Biochemist: The target is a DNA-binding response regulator, possibly just one domain of it: MSNQFILMVEDHYELAATVCEFLEEHGFVIDHARNLDAARNFLKTQPYHLLLLDINLPDGSGYDLCEWLRTDQGKDIPILMLTARDTLDDKLKGFTAGTDDYLVKPFDFNELVMRVKALIKRSLGEVSSSKIQIHDLILDSSTQTVTRAGQAIELPRIQFKLLKILMRNSPKVITKQEIIIELWGDEEPESDALRSHIYNLRKMVDKPFEEKLIHTISGVGLKVAFDAEAH

The starting nanobody, numbered sequentially like the target, is: EVQLVESGGGLVQAGGFLRLSCELRGSTFRFYPTAWFRQAPGKEREFVAGMLGKGTYAEFVKGRFTISRDNAKSTVYLQMSSLKPEDTAIYFCARQGGVSPSLSEELFAYWGRGTQVTVSS

Structural biologist: All structures and binding effects here are computed predictions, not laboratory measurements.

Biochemist: The first candidate is Gly53Thr + Lys54Gly, in the binder's CDR2. Gly53 grazes the target's Glu14, and Lys54 rests against it. What happens?

Structural biologist: The calculation disfavors it, so the starting design remains the current lead. No reliable binding pose emerges. Moving the glycine may alter how the loop turns, and a lysine beside an acidic residue is lost too.

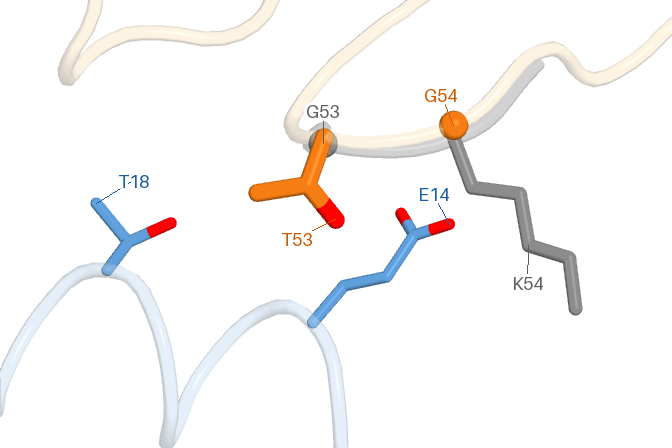
Gly53Thr + Lys54Gly near target Glu14 and Thr18, with old side chains gray, new ones orange and target residues blue. Each close-up shows one of several predicted models, with close polar atoms joined by dashes; only those that persist from model to model count as bonds in the text.

Biochemist: What about Arg30Lys + Val99Phe? In CDR1, Arg30 forms salt bridges with target Glu21 and Glu25. In CDR3, Val99 touches target Phe107 and Phe109, with a backbone-to-backbone hydrogen bond to Phe107.

Structural biologist: The pair is predicted to be helpful and becomes the current lead. Lys30 keeps both bridges, while Phe99 preserves valine's contacts and also reaches target Leu15 and Thr18. Binder Leu52 loses target Leu15, and Lys54 stops packing against Glu14. The ring probably fills a largely hydrophobic patch better, though neither substitution is tested alone.

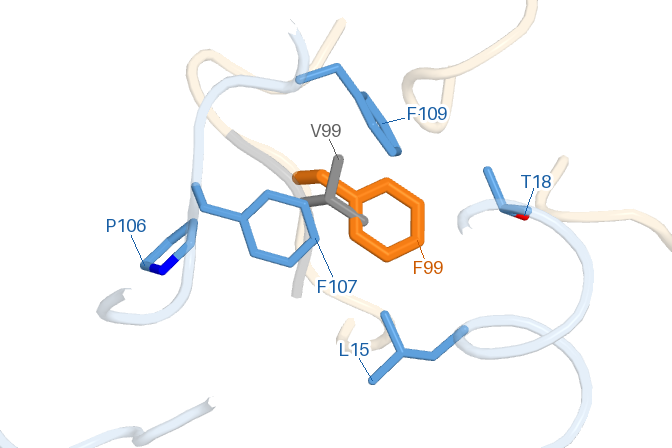
Val99Phe beside target Leu15, Thr18, Phe107 and Phe109.

Biochemist: Next is Thr28Asn + Gly53Lys + Ser102Asp. Binder Thr28 in CDR1 and Ser102 in CDR3 have no steady contacts, and Gly53 only brushes target Glu14.

Structural biologist: The calculation favors this, and all three carry forward. Asn28 hydrogen-bonds to target Asn110. Lys53 lies along target Glu14 and Ala17 and forms a salt bridge with Glu21, so it plausibly suits this acidic helix. Asp102 finds no steady partner.

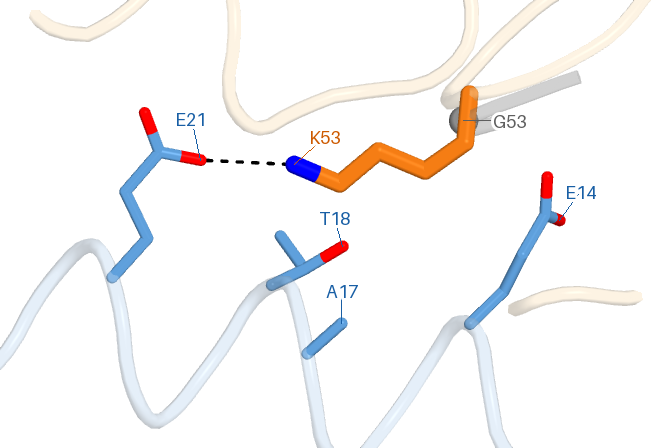
Gly53Lys with target Glu14, Ala17 and Glu21.

Biochemist: And reverting with Lys30Arg + Phe99Val? Lys30 bridges target Glu21 and Glu25, while Phe99 covers Leu15, Thr18, Phe107 and Phe109.

Structural biologist: That is predicted to be harmful, so the current lead stays. Arg30 makes the same bridges, but Val99 misses target Thr18, which binder Lys53 now touches. Asn28 also loses its hydrogen bond. Poorer filling of the patch is a likely cause.

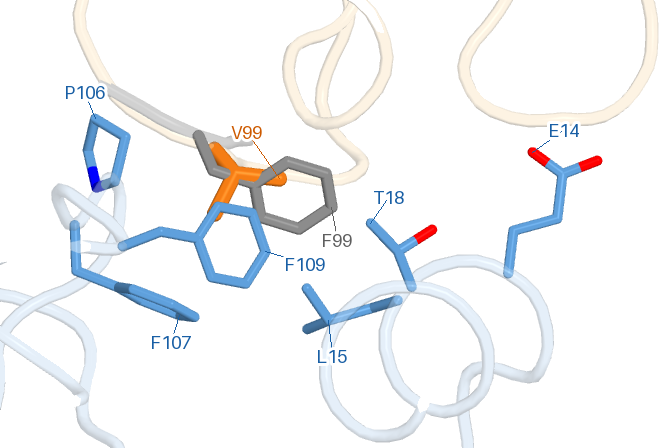
Phe99Val among target Leu15, Thr18, Phe107 and Phe109.

Biochemist: How does Lys53Pro + Leu107Phe fare? Lys53 meets target Glu14, Ala17 and Glu21, and the binder's Leu107, in CDR3, leans on target Pro106.

Structural biologist: It is strongly disfavored by the calculation. Pro53 reaches only Glu14, the binder's new Phe107 still touches Pro106, and binder Tyr32 loses a hydrogen bond to target Asp108. Losing the Glu21 salt bridge and stiffening CDR2 could both contribute.

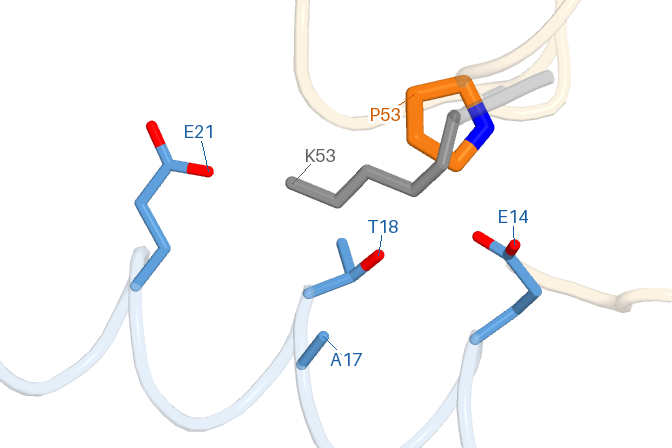
Lys53Pro near target Glu14, Ala17 and Glu21.

Biochemist: Then Leu52Ile + Ser100Tyr. In CDR2, Leu52 contacts target Glu14 and Thr18; in CDR3, Ser100 contacts target Pro106.

Structural biologist: Predicted to be helpful, this candidate becomes the current lead. Tyr100 spans target Lys105 and Pro106, while Ile52 keeps only Glu14 and binder Lys30 gives up its Glu21 bridge. Aromatic rings pack well against proline and lysine's hydrocarbon stem, which may outweigh those losses.

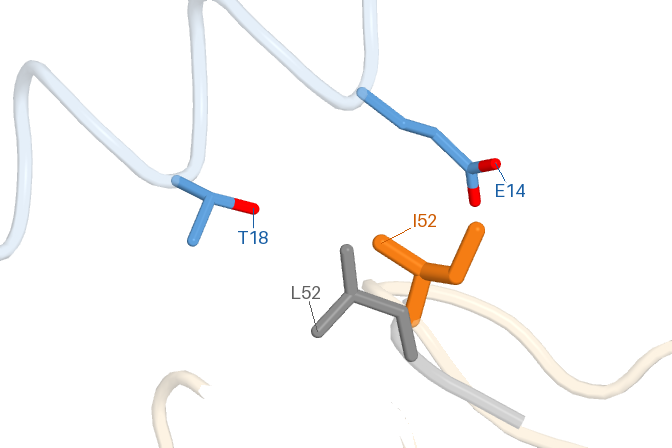
Leu52Ile beside target Glu14 and Thr18.

Biochemist: What of Phe31Asp + Ile52Pro? Phe31, in CDR1, nestles among target Thr18, Glu21, Phe22, Glu25 and Phe109. Ile52 touches target Glu14.

Structural biologist: The prediction is that they are very harmful, and no dependable pose remains. Aspartate would replace a well-packed ring with negative charge near two glutamates, and proline may distort CDR2.

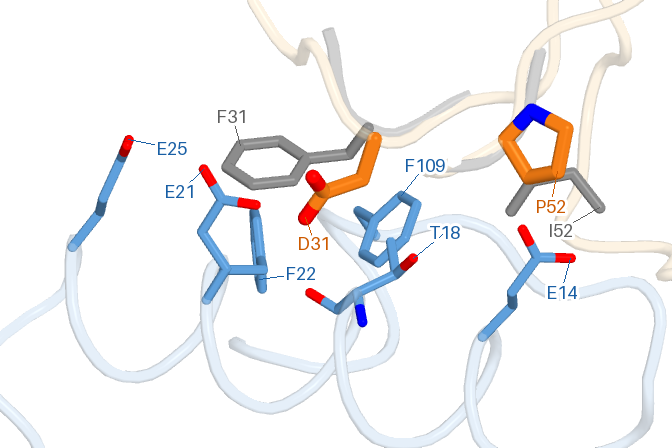
Phe31Asp + Ile52Pro laid onto the earlier pose, near target Glu14, Glu21, Phe22 and Glu25.

Biochemist: Consider Ile52Phe + Leu107Gln. Ile52 sits against target Glu14, and binder Leu107 now only skims target Pro106.

Structural biologist: The calculation strongly disfavors them, leaving the pose uncertain. A ring may crowd position 52, or glutamine may unsettle CDR3. The modest original contacts don't explain so large a drop.

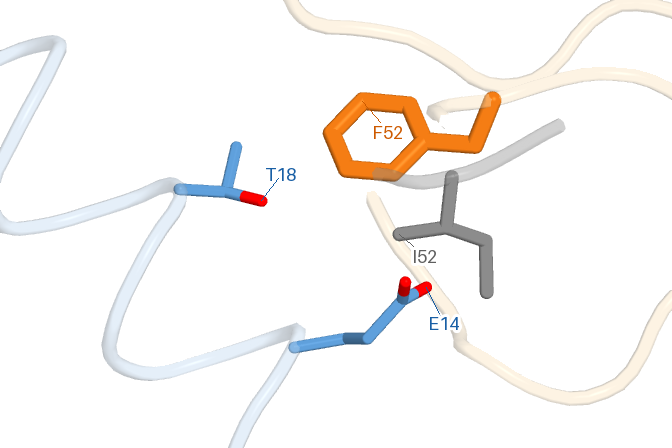
Ile52Phe near target Glu14 and Thr18.

Biochemist: And Phe31Leu + Leu107Gln? Phe31 lies between the target's Thr18-to-Glu25 stretch and Phe109, with binder Leu107 just grazing Pro106.

Structural biologist: Predicted harm is large, with no convincing pose. Leucine is hydrophobic but may not replace a flat ring against target Phe22 and Phe109. However, Gln107 is shared with the previous candidate and could account for both results.

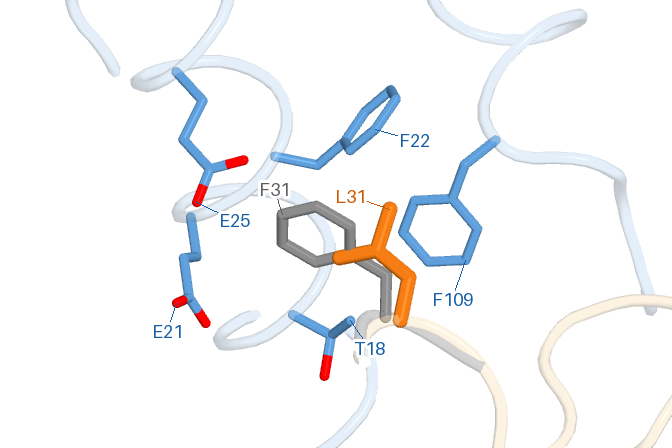
Phe31Leu facing target Thr18, Phe22 and Phe109.

Biochemist: Now Phe31His + Ile52Arg + Leu107Val. The old residues contact, respectively, the target's patch around Phe22, its Glu14 and, faintly, its Pro106.

Structural biologist: This is heavily disfavored by the calculation, and the binder has no trustworthy placement. Histidine may be too polar for the patch, and arginine too bulky at 52 despite the nearby glutamate. The three effects can't be separated.

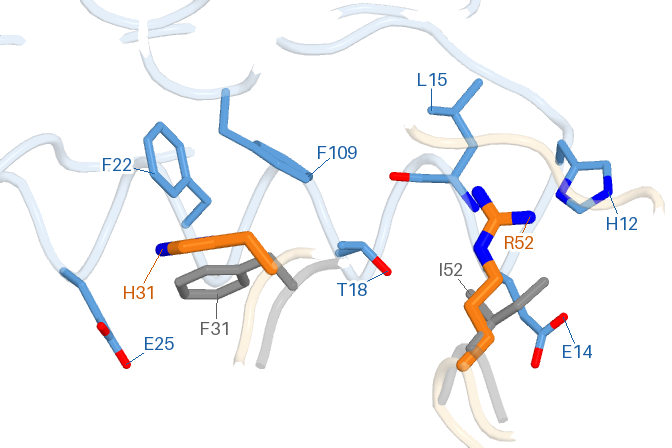
Phe31His + Ile52Arg overlaid on the earlier pose, with target Glu14, Thr18, Phe22 and Phe109.

Biochemist: What about Phe31Leu + Tyr32Phe + Ile52Leu? Phe31 fills that same patch and Ile52 meets target Glu14. Tyr32, in CDR1, packs against target Phe109 and hydrogen-bonds to its backbone and to Asp108.

Structural biologist: They are predicted to be very harmful, with no reliable pose. Leu52 works in earlier leads, so suspicion falls on CDR1, which loses both the ring at 31 and the hydrogen-bonding hydroxyl at 32.

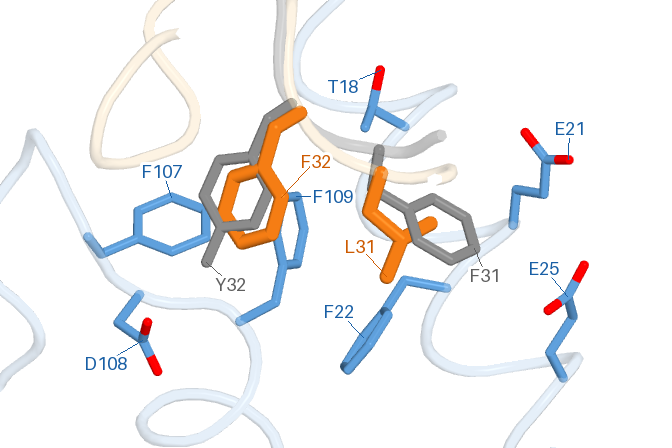
Phe31Leu + Tyr32Phe set on the earlier pose, beside target Phe22, Asp108 and Phe109.

Biochemist: Take Lys54Asn + Phe99Ile. Lys54 has a backbone hydrogen bond with target Glu14. Phe99 covers target Leu15, Thr18, Phe107 and Phe109 and pairs with Phe107's backbone.

Structural biologist: The calculation disfavors this sharply and yields no credible pose. Isoleucine probably fills the patch less well than the ring, and asparagine removes a positive charge near the acidic helix.

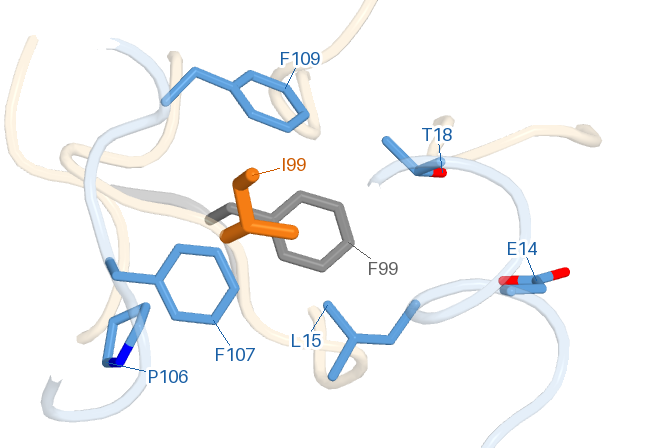
Phe99Ile amid target Leu15, Thr18, Phe107 and Phe109.

Biochemist: How does Lys30Arg + Phe99Val do in the current lead? Lys30 now bridges only target Glu25, and Phe99's contacts are unchanged.

Structural biologist: Here it is predicted to be very harmful, more so than before, and the pose becomes uncertain. With Ile52 not reaching target Thr18, the binder may depend more on Phe99, though that is only an inference.

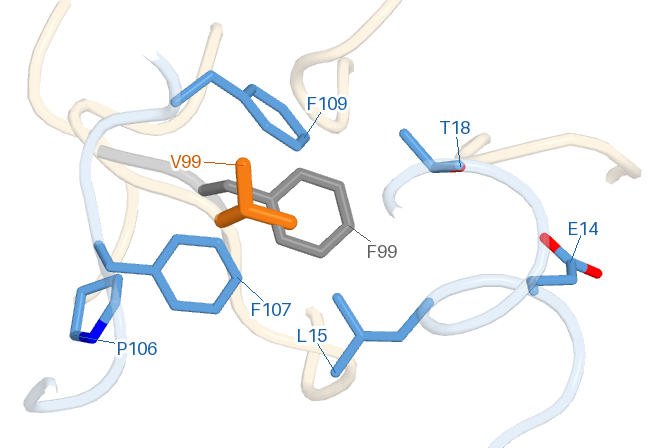
Phe99Val near target Leu15, Thr18, Phe107 and Phe109.

Biochemist: What about Phe29Ser + Gly98Lys? Phe29, in CDR1, has no steady target contact. Gly98, in CDR3, lightly brushes target Pro106 and Phe107.

Structural biologist: The pair is favored by the calculation and becomes the current lead. Lys98 packs against both residues, while Ser29 still has no steady partner. Lysine's long stem probably adds contact with this target loop, though Ser29 could help indirectly.

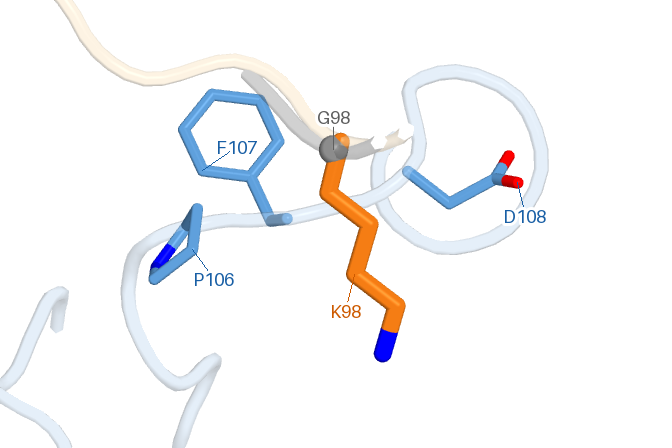
Gly98Lys beside target Pro106, Phe107 and Asp108.

Biochemist: Next, Tyr32Gly + Ile52Tyr. Tyr32 rests on target Phe109 and bonds to its backbone, and Ile52 touches target Glu14.

Structural biologist: Large harm is predicted, and no dependable pose appears. Glycine removes both ring and hydroxyl, while tyrosine may overfill position 52.

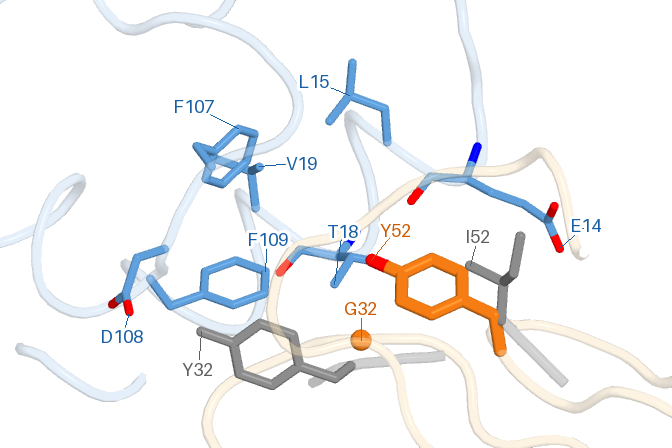
Tyr32Gly + Ile52Tyr superimposed on the earlier pose, with target Glu14, Thr18 and Phe109.

Biochemist: And Tyr32Arg + Tyr100Asn? Tyr32 holds target Phe109, and Tyr100 lies over target Lys105 and Pro106.

Structural biologist: The calculation strongly disfavors them, again without a reliable pose. Arginine presumably can't reproduce tyrosine's fit, and asparagine offers less packing surface. Since earlier leads tolerate a small serine at 100, position 32 is the likelier cause.

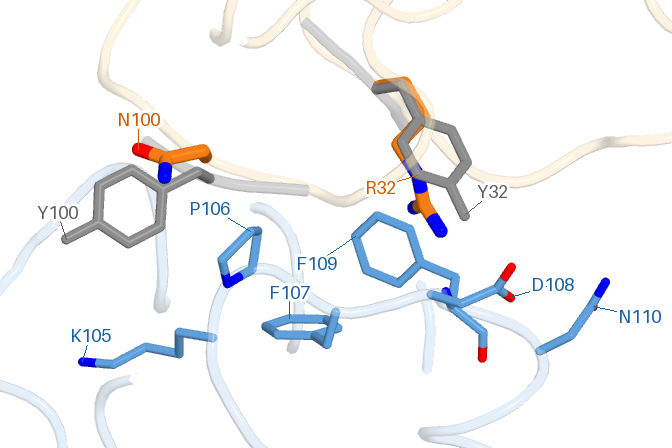
Tyr32Arg + Tyr100Asn placed on the earlier pose, near target Lys105, Pro106 and Phe109.

Biochemist: Which design is best overall?

Structural biologist: The lead that gains Phe29Ser + Gly98Lys. It also carries Thr28Asn, Arg30Lys, Leu52Ile, Gly53Lys, Val99Phe, Ser100Tyr and Ser102Asp. The calculation favors it far above the start and places its interface confidently. Its sequence is: EVQLVESGGGLVQAGGFLRLSCELRGSNSKFYPTAWFRQAPGKEREFVAGMIKKGTYAEFVKGRFTISRDNAKSTVYLQMSSLKPEDTAIYFCARQGKFYPDLSEELFAYWGRGTQVTVSS

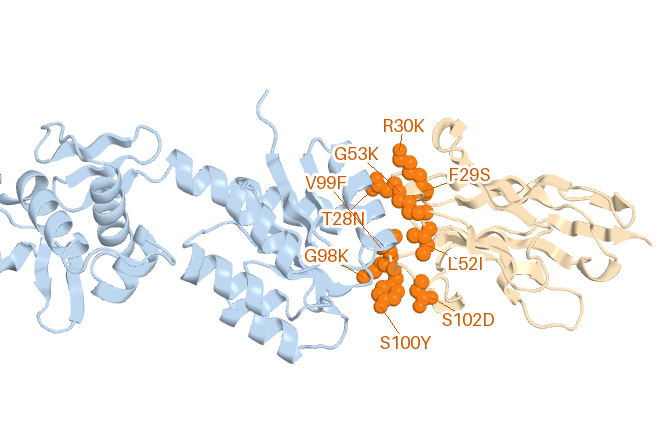
The whole final complex, target pale blue and binder pale orange, with side chains that differ from the start as orange spheres.

Biochemist: So what does this target want from a binder?

Structural biologist: The predictions favor an aromatic core: binder Phe31 against target Phe22 and Phe109, Tyr32 packing and hydrogen-bonding at Phe109, and Phe99 covering Leu15, Thr18, Phe107 and Phe109 while pairing with Phe107's backbone. Around it, they favor binder lysines at 30 and 53 for target Glu25 and Glu21, and a mid-sized aliphatic residue at 52 against Glu14. Binder Lys98 and Tyr100 add packing around target Pro106, Asn28 bonds to target Asn110, and Pro101 rests on target His12 and Leu15.

Because the substitutions always come in groups, individual roles remain inferred. Still, the predictions argue against replacing the aromatics at binder positions 31, 32 and 99, putting bulky residues at 52 or proline at 52 or 53, and changing Lys54 or Leu107.